Nanobody recognition of an anti-sigma factor antagonist

The surface covered by the binder in this study lay on an anti-sigma factor antagonist from Micrococcales. It comprised two helical stretches and their adjoining loops, where aliphatic side chains sat among acidic and small polar ones.

Target sequence: MAADESGGIALRERTDASVVEVWGEIDVAMRSQAGAALATLLQRDLPVVVDMSGVTFMDSTGIAFLVQLASIGRAEGLAVTMVDPPAAVAEVLDIIGIAEIFDREPAAV

Starting nanobody sequence: QLQLVESGGGLVQAGGSMRLSCAASRNIDFFLVGWHRQAPGKQRELVAKIEGTETDYADSVKGRFTISRDNTKNTVYLQMNSLKVEDTAVYYCAALNFDTLKVYWGQGTQVTVSS

Predicted starting complex, target first:
């Protein structure tokens, strides 16, 4: 029975970016996948695109992943772009106060 | 369902003070509660938030605004001091239940700061 694969987090390598694909229902079962994605994007040291177009549900584990990703992006100077988050997720990020981090264009420094 | 009702807004002169209240229809002790504002023609922005005893503020209001809560009244407050014309906006209370990730918004209260 593959019921615990109701969603996922995976990193797709692109020449110019790390694309973190997030889909389905994100909960504690995705913690290992989240950690693997974070480790890989740190090693690659490239701009990050978080594609959330397939997300249907996200609990506090998923939110924690996004917070950690935002923190890493800021600390490492990596541009982080978020694509198509569900309205509910976007509202949570807005209340927490980190939505601007994901919507920020890379700085032309 | 959770209902949030803001009150306390109105007209105030620059340099003045005002206190906003956000009354909740039920216990919000474990919610993250925030005050947001939206000025005409601008995007809504987070002003202050409180989670438990932890508070955080937008840079534009640090030192002037204070968020607090009275859990016996299910109410969160925003004390606004040294008000500036640029603080003019509709202020919204929002609450996040981390267990369900549901977000609740109040209807807003107008704050107008005149010079």

All structures and binding outcomes described here were predicted by computation, and none was measured. Residues are numbered sequentially along each chain, without an antibody numbering scheme. Each mutant was compared with the parent sequence, meaning the best design up to that point.

The first mutation, F98W, enlarged an aromatic residue in the binder's CDR3 loop. Phe98 had no assignable partners, because the starting nanobody could not be placed reliably on the target. As modeled, the mutation enhanced binding, and the mutant became the parent sequence. Trp98 rested against target Ile63 and Ile96, suggesting that the broader indole ring could bridge the two helices.

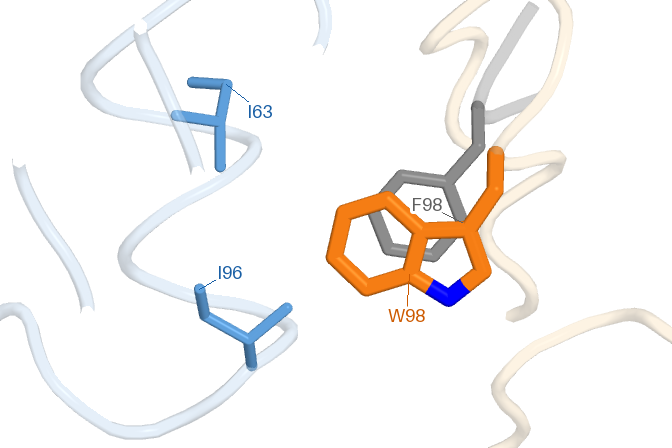
F98W beside target Ile63 and Ile96, with the old side chain gray, the new one orange and target residues blue. Throughout, dashed lines are the polar contacts of just the one model drawn; the discussion ignores those that don't recur across predictions.

K49W altered CDR2, where Lys49 lay against target Ile96 and hydrogen-bonded to its backbone. The mutation left the nanobody a much weaker predicted binder. No dependable binding geometry emerged, perhaps because a rigid indole could not fit where a flexible chain had lain.

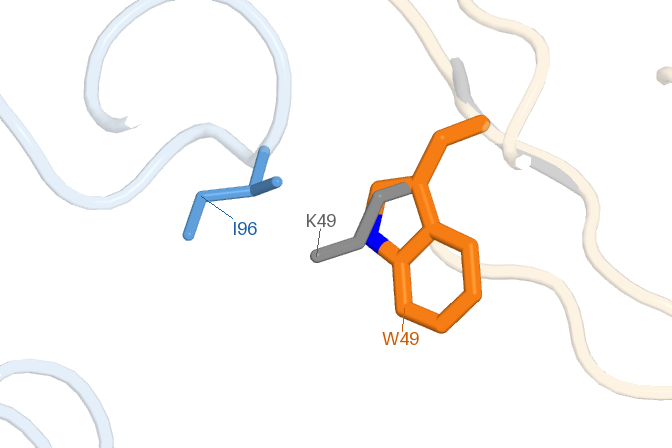
K49W, overlaid on the parent pose, beside target Ile96.

L32D+L96W replaced two binder leucines: Leu32 in CDR1, which touched target Ile95 and Ile96, and Leu96 in CDR3, which touched target Val92. This mutant was expected to bind far less avidly than the parent sequence and had no clear orientation. Either a charge against the isoleucines or crowding at the valine could have been responsible.

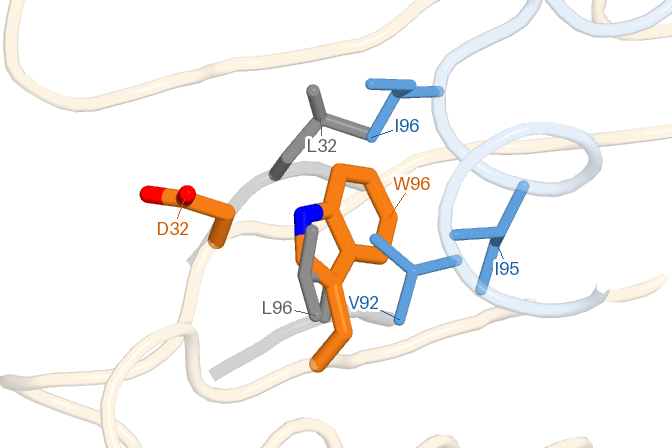
L32D+L96W beside target Val92, Ile95 and Ile96.

K49L removed the amine from binder Lys49, the hydrogen-bonding partner of target Ile96. Set against the parent sequence, the mutant was predicted to be a roughly equivalent binder, and it was not carried forward. Leu49 still touched Ile96, while binder His36 gained a hydrogen bond to the backbone of target Ile95, possibly offsetting the one lost. Binder Trp98 also exchanged target Ile96 for Ser60, and binder Leu101 exchanged Ser60 for Val92.

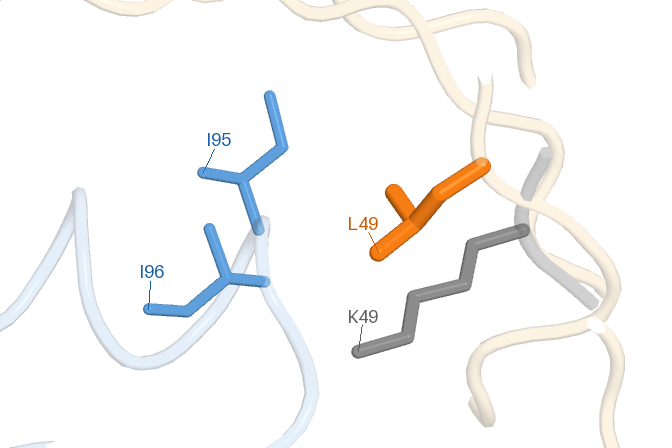
K49L beside target Ile95 and Ile96.

A94Y+L96Y put tyrosines at CDR3 positions that had contacted target Ile95 and Val92, respectively. With both present, the binder's computed hold loosened greatly, and its placement became uncertain. There was probably too little room for one or both rings.

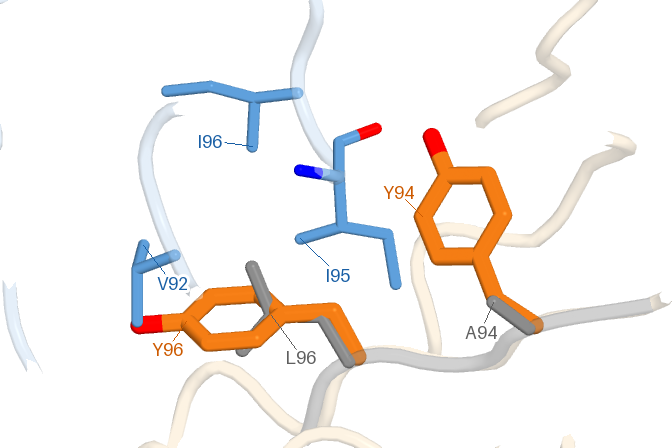
A94Y+L96Y, overlaid on the parent pose, beside target Val92, Ile95 and Ile96.

L96F+V103K changed the leucine facing target Val92 together with CDR3 Val103, which met target Glu91, Val92 and Ile95. In the model, the pair severely impaired binding and yielded no reliable complex. Lysine might in principle have paired with Glu91, but any such benefit seemed outweighed by charge near nonpolar residues or by the added ring.

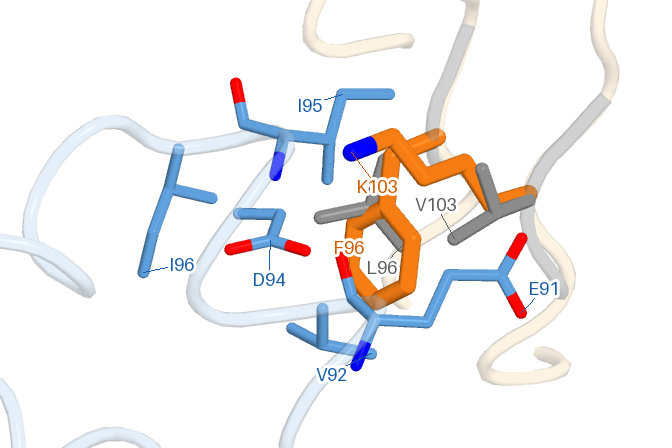
L96F+V103K, overlaid on the parent pose, beside target Glu91, Val92, Asp94, Ile95 and Ile96.

D29A+F30N changed two CDR1 residues that had no consistent contact with the target. The mutations left predicted binding about equally good and were not retained. Neither new residue engaged the target steadily, which probably explained the tolerance.

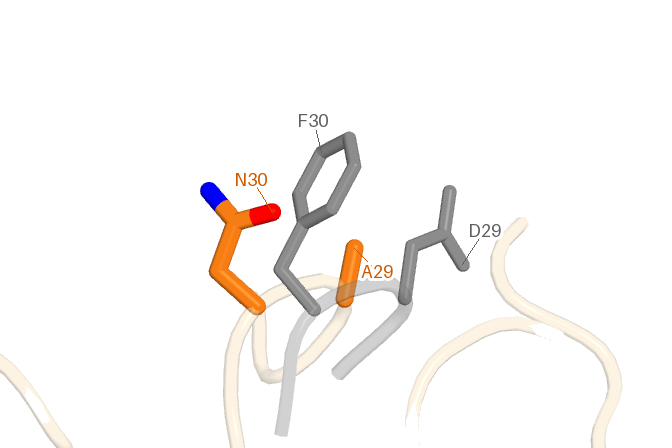
D29A+F30N, with no target residue near enough to be drawn.

L96W+W98F enlarged the binder residue on target Val92 and restored phenylalanine where Trp98 had spanned target Ile63 and Ile96. The mutant was expected to bind less avidly than the parent sequence, and it could not be positioned with confidence. A tryptophan two places earlier in the loop apparently could not stand in for Trp98.

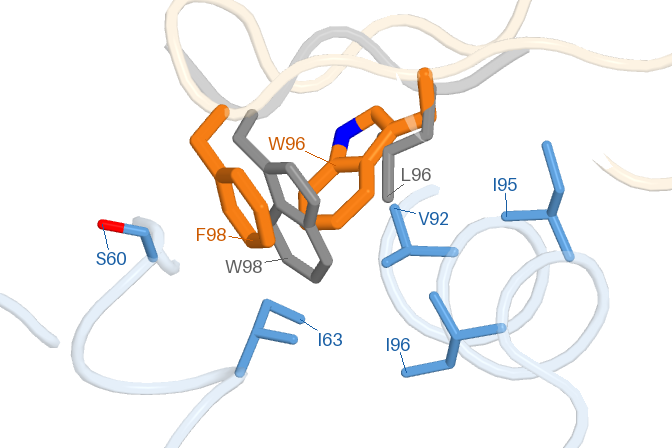
L96W+W98F, overlaid on the parent pose, beside target Ser60, Ile63, Val92, Ile95 and Ile96.

D29G removed the side chain of binder Asp29, which had no regular partner on the target. Compared with the parent sequence, the mutant was a similar binder in the prediction and was not kept. Gly29 likewise made no lasting contact, consistent with a position outside the interface.

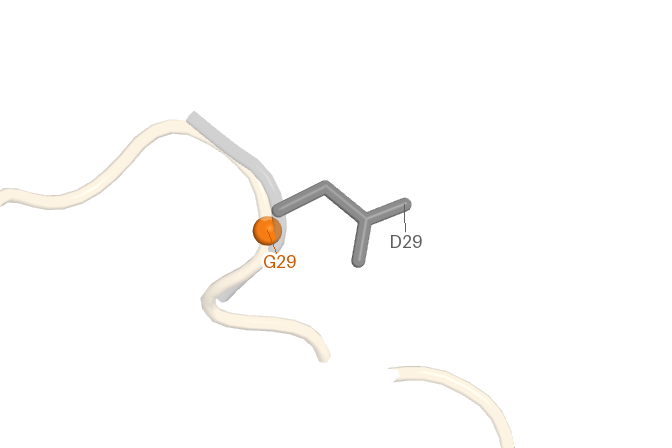
D29G, with no target residue near enough to be drawn.

L32Y+L101M replaced binder Leu32, on target Ile95 and Ile96, and CDR3 Leu101, on target Asp59, Ser60 and Ile63. With these mutations the modeled hold tightened, and both joined F98W in the parent sequence. Each new residue kept the old contacts, while Tyr32 added a hydrogen bond to the backbone of target Ile95 and the longer Met101 reached target Val92. Elsewhere in the binder, His36 bonded to the Ile95 backbone and Trp98 gained Ser60, although Trp105 lost a hydrogen bond to target Glu91. Fuller coverage of the helices was a plausible cause, but neither mutation could be credited alone.

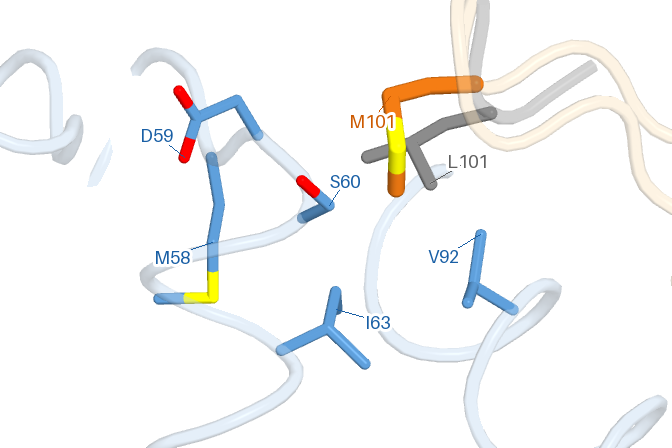
L101M beside target Met58, Asp59, Ser60, Ile63 and Val92.

Y32V+L96V shortened binder Tyr32, on target Ile95 and Ile96, and binder Leu96, which now touched both Val92 and Ile95. When modeled, the pair appeared to impair binding greatly, leaving no well-defined complex. The short, branched valines may have failed to reach the hydrophobic surface.

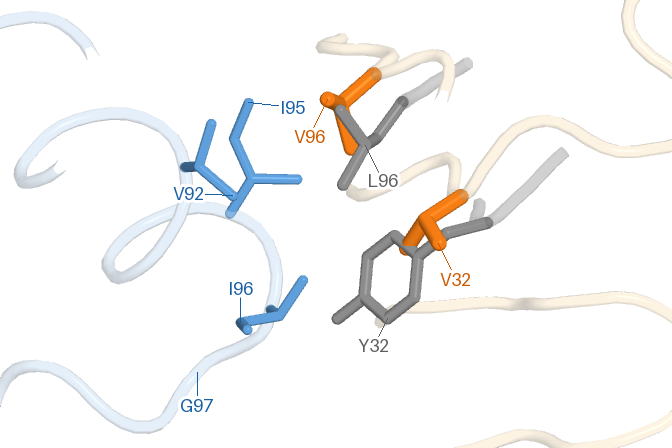
Y32V+L96V beside target Val92, Ile95, Ile96 and Gly97.

W98Y exchanged the binder ring that lay against target Ser60, Ile63 and Ile96. It left the nanobody a weaker predicted binder. Tyr98 only grazed Ser60 and Ile96 and no longer met Ile63. Like phenylalanine, it seemed too small to cover the area spanned by tryptophan.

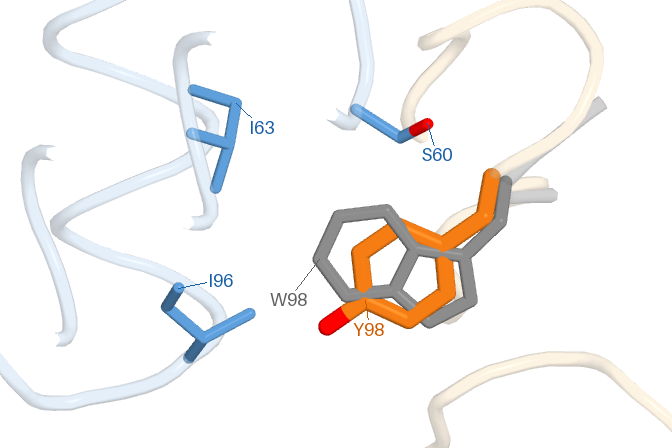
W98Y beside target Ser60, Ile63 and Ile96.

A94R+A95N altered the base of CDR3, where Ala94 sat against target Ile95 and Ala95 just brushed it. The mutant was predicted to bind far less avidly than the parent sequence, with no trustworthy placement. Larger polar side chains probably suited this close, nonpolar approach poorly.

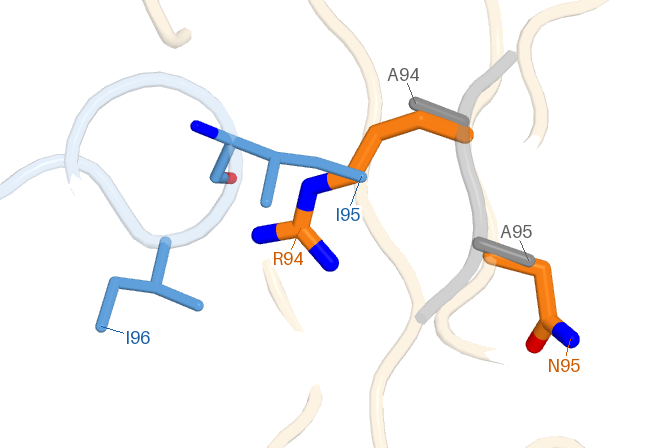
A94R+A95N, overlaid on the parent pose, beside target Ile95 and Ile96.

L96K introduced a charge where binder Leu96 met target Val92 and Ile95. Set against the parent sequence, this mutant was computed to be a far weaker binder, and its binding mode was unresolved. Here the loss could be traced to one position, most likely reflecting the cost of burying an amine against hydrocarbon.

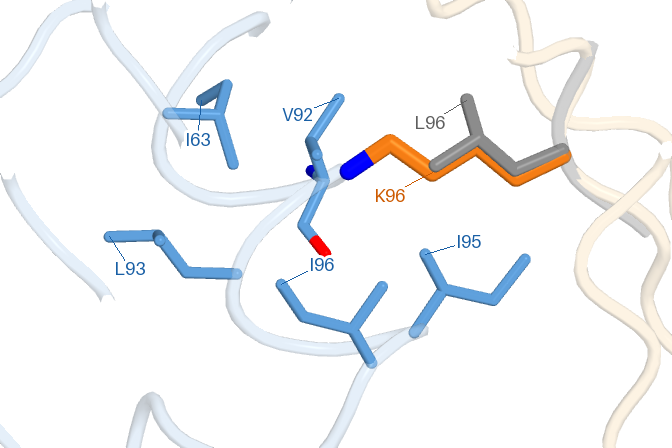
L96K, overlaid on the parent pose, beside target Ile63, Val92, Leu93, Ile95 and Ile96.

L96W+M101H changed the same leucine along with binder Met101, which contacted target Asp59, Ser60, Ile63 and Val92. With the pair in place, the predicted hold loosened sharply, and no convincing arrangement remained. Tryptophan's bulk, histidine's stiffer and more polar side chain, or both may have disrupted the packing.

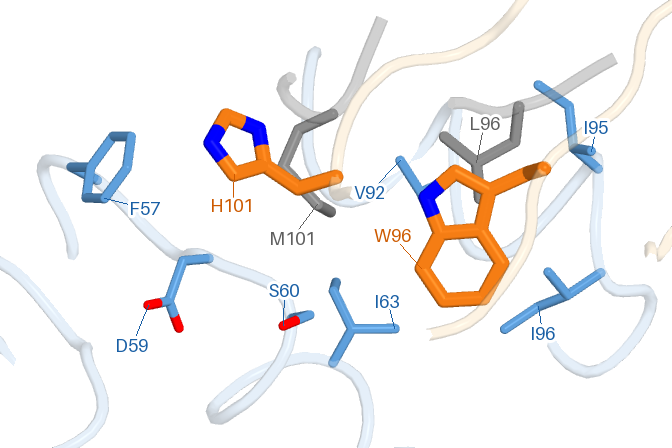
L96W+M101H beside target Phe57, Asp59, Ser60, Ile63, Val92, Ile95 and Ile96.

K49Q+M101V replaced the binder lysine bonded to the backbone of target Ile96 and the methionine reaching from target Asp59 to Val92. The modeled effect was a large impairment of binding, without a reliable pose. Since leucine had earlier been tolerated at position 49, the short Val101 was the likelier cause, though it was not tested alone.

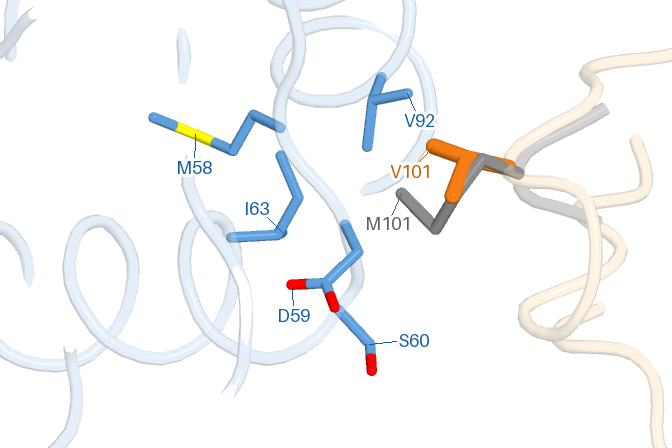
M101V beside target Met58, Asp59, Ser60, Ile63 and Val92.

Y32G+V103L removed the binder ring on target Ile95 and Ile96 and lengthened binder Val103, then touching target Glu91 and Ile95. The mutations left a much weaker predicted binder that could not be placed securely. Loss of the ring's packing was a reasonable explanation, but Leu103 may also have contributed.

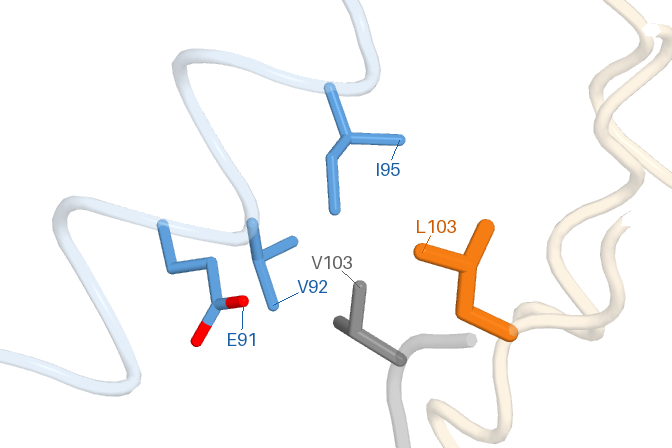
V103L beside target Glu91, Val92 and Ile95.

V103M changed only the binder valine facing target Glu91 and Ile95. The mutant was expected to bind far less avidly than the parent sequence. It gave no dependable complex, and the contacts did not explain so large an effect.

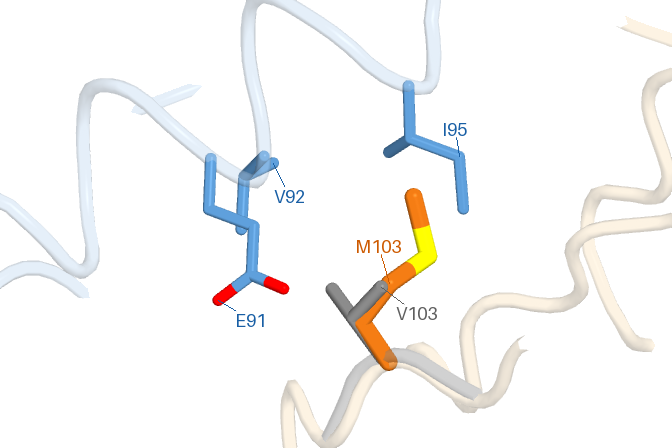
V103M, overlaid on the parent pose, beside target Glu91, Val92 and Ile95.

Y32F+V103W took the hydroxyl from binder Tyr32, which had bonded to the backbone of target Ile95, and replaced the valine on target Glu91 and Ile95. With both mutations present, the computed hold tightened greatly, and the mutant became the parent sequence. Phe32 stayed against target Ile95 and Ile96, while Trp103 extended over Ala88, Glu91, Val92 and Ile95. In the binder framework, Arg44 gained a salt bridge to target Asp94, and Trp105 recovered its bond to Glu91 and touched Ile95. Binder Lys49 lost its backbone hydrogen bond, and Leu96 its contact with Ile95. A flat indole may have covered the helix as methionine could not, although the two mutations were not separated.

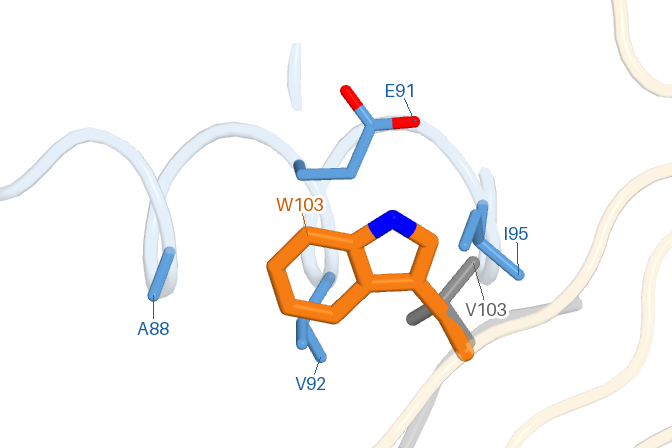
V103W beside target Ala88, Glu91, Val92 and Ile95.

The best design overall thus carried L32F+F98W+L101M+V103W relative to the start. It was predicted to bind far better than the starting nanobody, with moderate confidence in the modeled interface.

Final nanobody sequence: QLQLVESGGGLVQAGGSMRLSCAASRNIDFFFVGWHRQAPGKQRELVAKIEGTETDYADSVKGRFTISRDNTKNTVYLQMNSLKVEDTAVYYCAALNWDTMKWYWGQGTQVTVSS

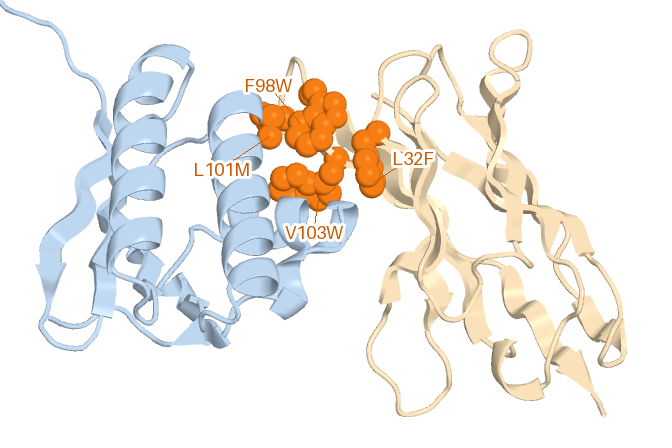
The whole final complex, with the target pale blue, the binder pale orange and side chains that differ from the start as orange spheres.

The predictions favored a binder that enclosed target Val92, Ile95 and Ile96, together with nearby Ile63, in closely fitted nonpolar side chains. On the binder, this meant tryptophan at 98 and methionine at 101 bridging the helices, an aromatic ring at 32 over the adjacent isoleucines, and tryptophan at 103 reaching toward target Ala88. The last three choices were supported only by paired mutations. Framework residues completed the site: Leu46 touched target Gly97, while His36, Arg44 and Trp105 made polar contacts with the target's Ile95 backbone, Asp94 and Glu91, respectively.

The predictions also favored keeping binder Ala94 and Leu96, since every mutant that altered either fared worse, although only L96K was tested singly. They argued against tryptophan at 49, a smaller ring at 98, methionine at 103 and charge at 96, and less directly against small or charged residues at 32 and valine or histidine at 101. Binder positions 29 and 30 made little difference, so the choices that mattered were the size and shape of the side chains facing the hydrophobic patch.